# Nanobody changes against a bacterial PaaI family thioesterase

The target is a bacterial PaaI family thioesterase.

Target sequence: MDTSPAPPLLNPFADLIGLRFSECVQGESVCHLALTPALLNPYGVAHGAVLYALADTGMGKALVSLLDAGQRCATIEIKISYFRPMTAGEVRCEAKVVHKGGRVAFLEATLYQGQEAAGQATGTFAIFAARPGR

Starting nanobody, numbered sequentially along the chain: QVQLQESGGGLVQPGGSLRLSCAASGLTIRYSEVSWYRQAPGKERELVATTFDDGITNQYADSVKGRFTISRDNAKNTVSLQMNSLKPEDTAVYYCNLLTIEDYKLYDYWGQGTQVTVSS

The predicted pose of the binder on its target:
């Protein structure tokens, strides 16, 4: 594989699981995913990895929306807590940049179904400039 | 096989507007990052704007924020750059750049460029 400095921004995984964004401006994002049977764990609830993907992708895009052209980010660490099971319907993730330094940023995300919070995450992200000519 | 065709350049007075278009063939832009670059005579090519594969996230160079708007249309396989409040400093050849992953390898493609001249 060629050296790929910034693959997260070319993310066919989001398309695979049906993740989509409705808002992404000024350090905030809103993304969505419809739960299908393929996205459930053996107990019939949303797989934790799928919900993690919403939080991770949502936080990363929120941060990118504050960065200068050519800057990118990568996840350092995310902690996520799930408050209640979700079995069907749409999950919404609202993410925001809480603090942005020059090289590291701190973010939060909350997972919802309707108006009820179903999980919450915090994360730290590295900030870097994409190489010229990528 | 992959080709990018820019259009929409021309001569315009300061304060005017132009809309550039980049039509892609040979691949879908749905999974691609598409950027506009520009290069003025004697200067290095600079990044102007980027639209990301999520269809909603964009970035802009400080020199064009508030004046330029990048947009994409995955169904038409095109990316546009609306350039308002043009200044002589915006005079350059504008290039479309498409960055994508295929078979776990990173590829980028360039168009041939379209000239934008801002002059009274």
């Amino acid at each position: 594989m060629d050296t790929s400095p910034a693959p997260p921004l070319l993310n066919p995984f989001a398309d695979l699981i049906g993740l989509r964004f409705s808002e992404c401006v000024q350090g905030e994002s809103v993304c969505h995913l419809a739960l299908t049977p393929a996205l459930l764990n053996p107990y019939g609830v949303a797989h934790g990895a799928v919900l993690y993907a919403l939080a991770d992708t949502g936080m990363g895009k929120a941060l990118v929306s504050l960065l200068d052209a050519g800057q990118r980010c990568a996840t350092i660490e995310i902690k996520i807590s799930y408050f209640r099971p979700m079995t069907a319907g749409e999950v919404r993730c609202e993410a925001k940049v809480v603090h942005k330094g020059g090289r590291v940023a701190f973010l939060e995300a909350t997972l919802y179904q309707g108006q009820e919070a179903a999980g919450q995450a915090t994360g730290t992200f590295a900030i870097f400039a994409a190489r010229p000519g990528r | 096989q992959v080709q990018l065709q820019e259009s929409g350049g021309g001569l315009v007075q300061p304060g005017g507007s132009l809309r550039l278009s980049c039509a892609a063939s040979g691949l879908t832009i749905r999974y691609s990052e598409v950027s506009w670059y520009r290069q003025a005579p004697g200067k290095e090519r600079e990044l102007v704007a980027t639209t990301f594969d999520d269809g909603i996230t964009n970035q802009y160079a400080d020199s064009v924020k508030g004046r330029f708007t990048i947009s994409r249309d995955n169904a038409k396989n095109t990316v546009s750059l609306q350039m308002n409040s043009l200044k002589p400093e915006d005079t350059a050849v504008y290039y479309c750049n498409l960055l994508t992953i295929e078979d776990y390898k990173l590829y980028d493609y360039w168009g041939q460029g379209t000239q934008v001249t801002v002059s009274s």

All structures and binding outcomes here come from computation, not from experiment.

## CDR2 and the edge of CDR3

What does T57N, in the binder's CDR2, do to the starting design?

It is predicted to impair binding, so the start remains the reference, the best design so far. T57 packs against target C24, whereas the asparagine variant cannot be placed reliably on the target. Threonine's compact, branched side chain may fit here better than a more polar amide.

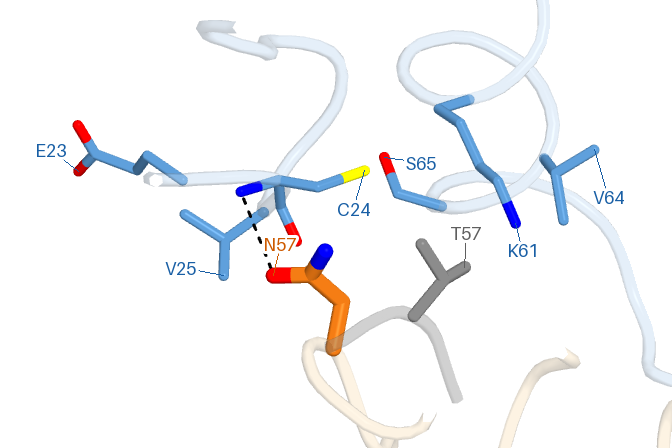
T57N near target C24, K61 and V64, with the old side chain gray, the new one orange and target residues blue. The close-ups each come from a single predicted structure, whose polar contacts are dashed; the description keeps to bonds found in a majority of the models.

How does D53M, also in CDR2, compare?

This change is predicted to impair binding and is dropped. Binder D53 lies against target L10 and hydrogen-bonds to the backbone of N11. Methionine is longer and unsuited to that bond, which could explain why the variant has no convincing binding position.

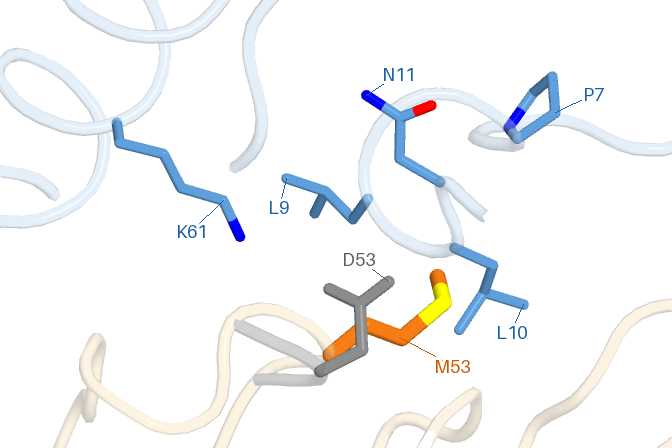
D53M laid onto the reference pose, near target L10 and N11.

What follows from L106I in CDR3?

Predicted binding stays about the same, and the reference stands. Binder L106 only grazes target L10 and R134, and isoleucine keeps no consistent contact. New packing elsewhere, including binder Y37 against target R134, brings no net benefit.

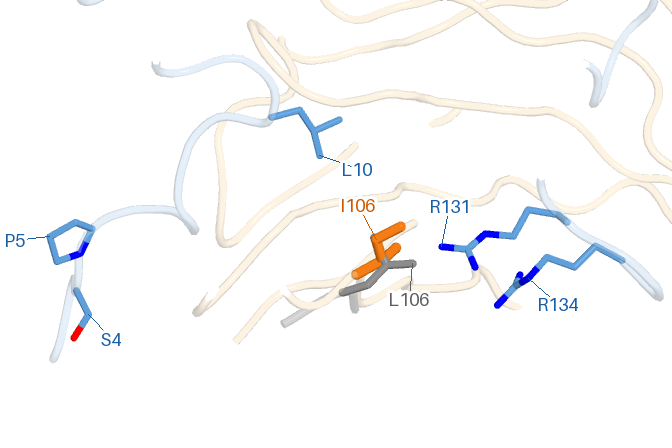
L106I near target L10 and R134.

Back in CDR2, what is the effect of I56V?

The change is predicted to improve binding, and this variant becomes the reference. Isoleucine lies across target strand residues F21, S22 and E23, while the shorter valine retains F21. Elsewhere, binder Y60 gains a backbone hydrogen bond with target A69, binder Y37 meets target G133, and binder D108 forms a salt bridge with target R134. A smaller hydrophobic side chain may let the whole nanobody settle differently.

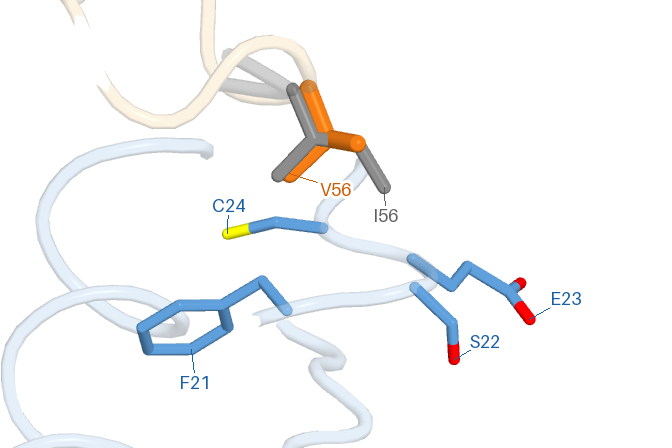
I56V beside target F21, S22 and E23.

## The CDR loops and the target's charged side chains

How do the CDR2 changes D53R and Q59L fare together?

The pair is predicted to impair binding severely and is discarded. In the reference, binder D53 touches target L10, while binder Q59 hydrogen-bonds to target R72 and the backbone of V64, G70 and Q71. The variant yields no trustworthy complex. Leucine cannot make those bonds and arginine reverses a charge, so either could be responsible.

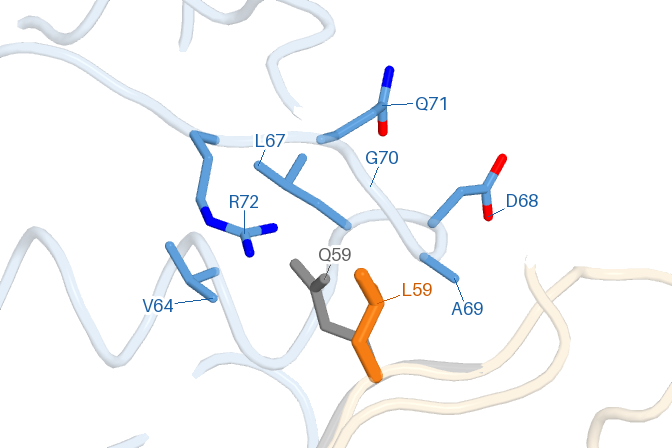
Q59L laid onto the reference pose, near target V64, G70, Q71 and R72.

What happens with E33G in CDR1 and L99G in CDR3?

Together they are predicted to impair binding greatly, leaving the reference unchanged. Binder E33 forms a salt bridge with target R72, and binder L99 merely brushes target L10 and R134. With both side chains gone, the placement becomes uncertain. Losing the charge pair is a plausible cause, though glycines may also loosen the loops.

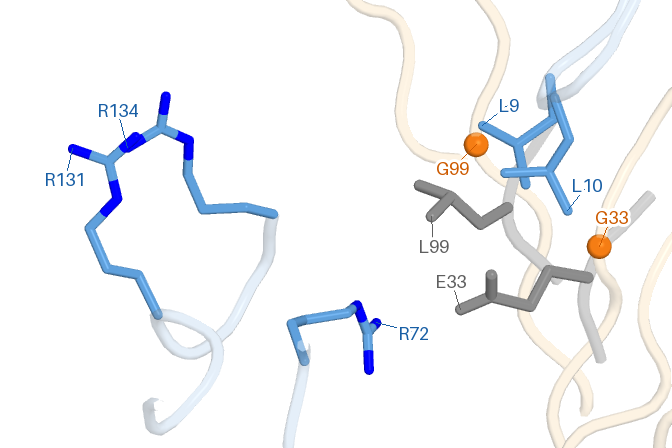
E33G and L99G near target L10, R72 and R134.

What about Y31K in CDR1 with I101L in CDR3?

This step is predicted to improve binding, and both changes join I56V in the reference. Binder Y31 has only glancing contact with target P8 and L10, but lysine reaches target D15, packing against it and forming a salt bridge. At binder position 101, packing shifts from target L10 to P12. Binder T57 also gains target K61, while Y37 loses target G133. Both the charge pairing and the leucine–proline contact look favorable, but their contributions cannot be separated.

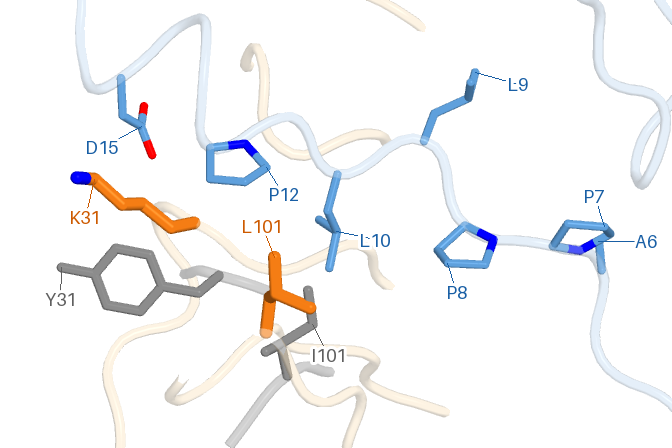
Y31K and I101L near target L10, P12 and D15.

Where do D54Y and Q59R, both in CDR2, leave the design?

They are predicted to impair binding sharply, and neither is kept. Binder D54 rests on target F21 and pairs with K61, while Q59 bonds to target R72 and the nearby backbone. No dependable arrangement emerges for the variant. Tyrosine removes the negative charge facing K61, and arginine may be repelled by R72.

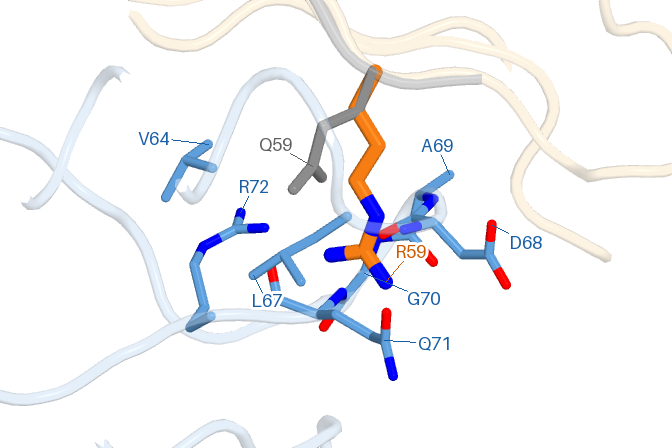
Q59R laid onto the reference pose, near target V64, D68 and R72.

What comes of K31R in CDR1 with D53P in CDR2?

This combination is predicted to impair binding heavily and is set aside. The reference has binder K31 paired with target D15 and binder D53 against target L10, but the variant's position is unresolved. Arginine preserves the positive charge, so suspicion falls more on proline, which restricts the loop backbone. This step does not isolate it, however.

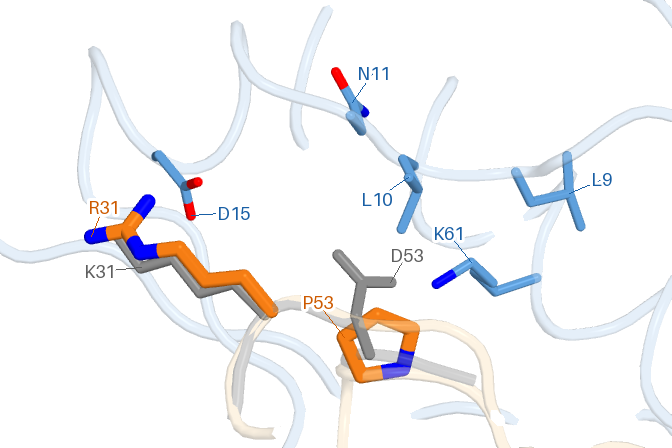
K31R and D53P laid onto the reference pose, near target L10 and D15.

## CDR2 and its neighboring loops

How does the design respond to V56T in CDR2 and L99V in CDR3?

The changes are predicted to impair binding by a wide margin, so the reference holds. Binder V56 now packs against target F21, E23 and C24, while binder L99 skims target P8 and L10. The variant docks without confidence. Threonine matches valine's shape but puts a hydroxyl on a partly hydrophobic patch, and valine at 99 may contribute too.

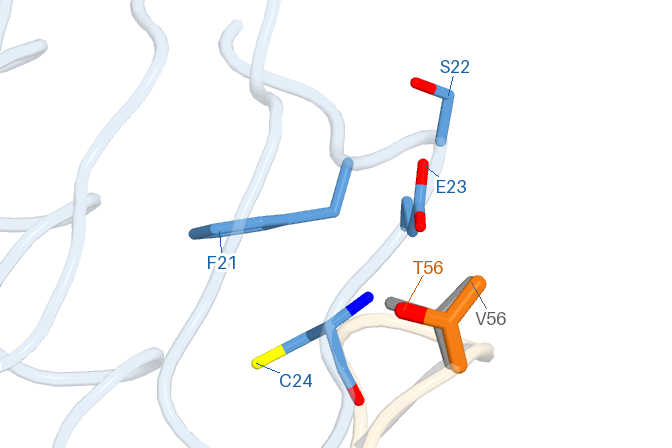
V56T laid onto the reference pose, beside target F21, E23 and C24.

What do E33D in CDR1 and D53L in CDR2 bring?

They are predicted to impair binding drastically and are not carried forward. Neither the bridge from binder E33 to target R72 nor the contact of binder D53 with target L10 can be confirmed in the poorly defined complex. The shorter aspartate may fall short of R72. Leucine might seem a natural partner for L10, yet every variant that replaces D53 fares worse.

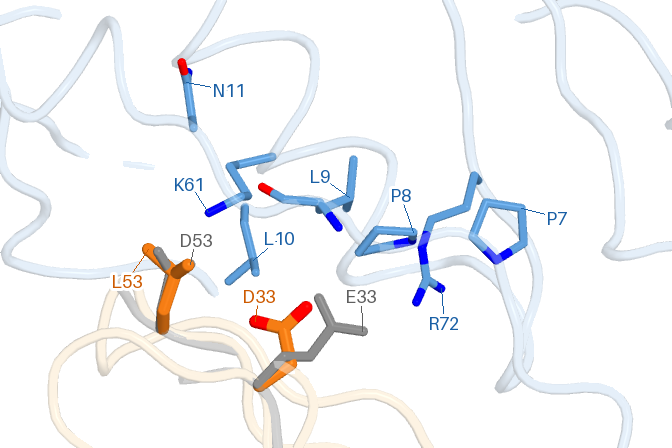
E33D and D53L laid onto the reference pose, near target L10 and R72.

Within CDR2, what is the result of D54R with T57V?

The pair is predicted to impair binding substantially, and the reference stays. Binder D54 pairs with target K61, and T57 sits against target C24, K61 and S65. The variant finds no reliable fit. Arginine would set a positive charge against K61, while valine removes threonine's hydroxyl.

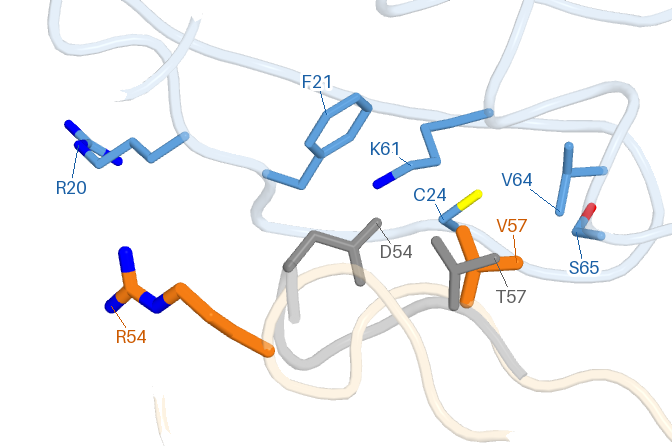
D54R and T57V laid onto the reference pose, near target F21, C24 and K61.

How do F52L in CDR2 and L99F in CDR3 turn out?

They too are predicted to impair binding severely and are dropped. Binder F52 packs against target L9, V64 and R72, whereas L99 only approaches target P8 and L10. The new complex is too uncertain to interpret. Leucine may fill less of the aromatic ring's space, and phenylalanine at 99 may crowd the target.

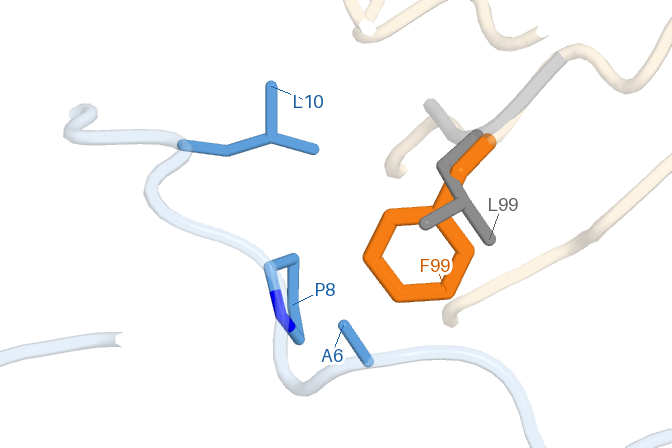
L99F laid onto the reference pose, near target P8 and L10.

What if T57N is combined with N58K in CDR2?

The combination is predicted to impair binding greatly, and neither change stays. Binder T57 contacts target C24, K61 and S65, while N58 lightly touches S65. Again no credible placement results. T57N is unfavorable alone in the first step, so it probably contributes, while the lysine's role is unclear.

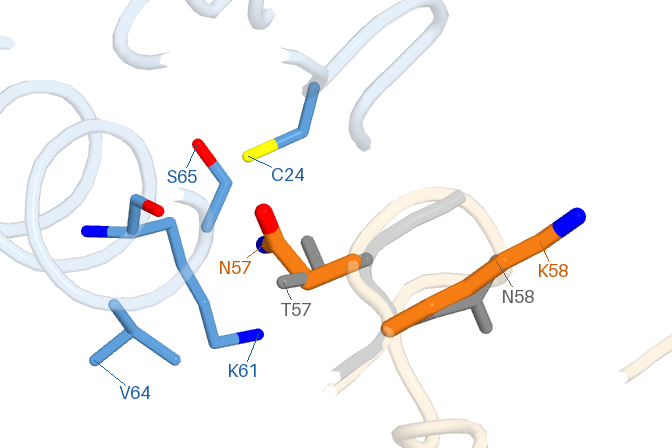
T57N and N58K laid onto the reference pose, near target C24, K61 and S65.

## CDR3 and the target's N-terminal segment

What is the effect of L99A with D108Y in CDR3?

The pair is predicted to improve binding and becomes the reference. Binder L99 hardly meets target P8 and L10, and D108 by now has no lasting partner. Afterward, A99 packs on target P8, and Y108 on P5 and P8. Binder Y37 and N97 also gain contact with P5, and Y37 hydrogen-bonds to the target's A6 backbone.

Aromatic rings pack well against proline, and alanine may make room for this segment. The other variants at 99 all carry second changes, so the best size there remains uncertain, and neither change can take sole credit.

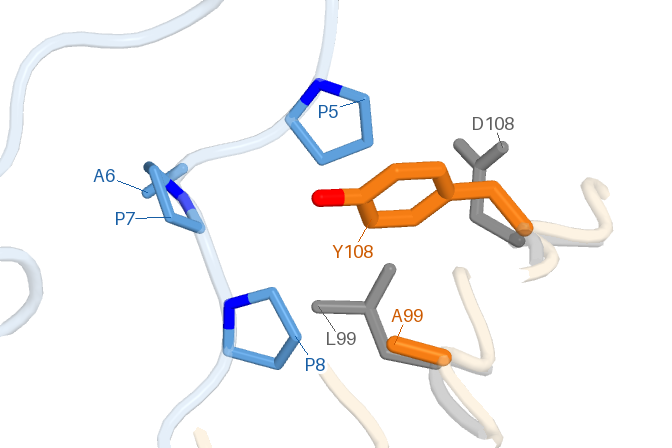
L99A and D108Y beside target P5, A6 and P8.

## The whole interface

The best design carries Y31K, I56V, L99A, I101L and D108Y. It is predicted to bind far better than the start, with moderate confidence in the modelled interface.

Final sequence: QVQLQESGGGLVQPGGSLRLSCAASGLTIRKSEVSWYRQAPGKERELVATTFDDGVTNQYADSVKGRFTISRDNAKNTVSLQMNSLKPEDTAVYYCNLATLEDYKLYYYWGQGTQVTVSS

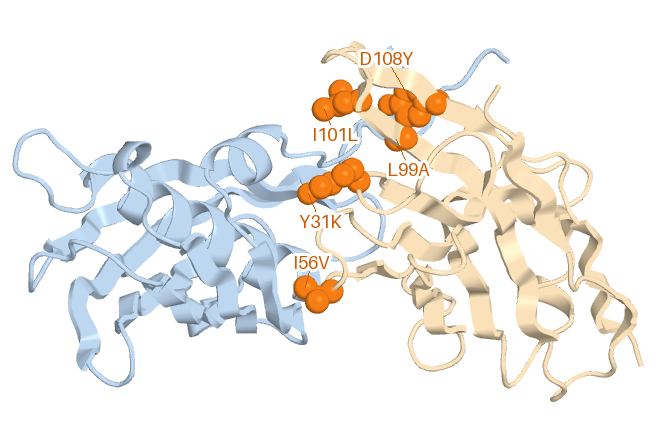
The final complex, with the target pale blue, the binder pale orange and side chains that differ from the start as orange spheres.

The predictions favor a binder that complements the target's charges: K31 for target D15, E33 for target R72 and D54 for target K61. In CDR2, they favor an aromatic F52, D53 beside target L10, a small hydrophobic V56 against target F21, a compact T57, and Q59 to hydrogen-bond with the target backbone. The target's N-terminal prolines appear to suit a small A99 alongside Y108 and Y37, with L101 against target P12.

They disfavor methionine at binder position 53 and asparagine at 57. On the less certain evidence of paired changes, they also argue against other replacements of D53, removing or shortening E33, losing the charge at 54, shrinking F52, making 56 polar or replacing Q59.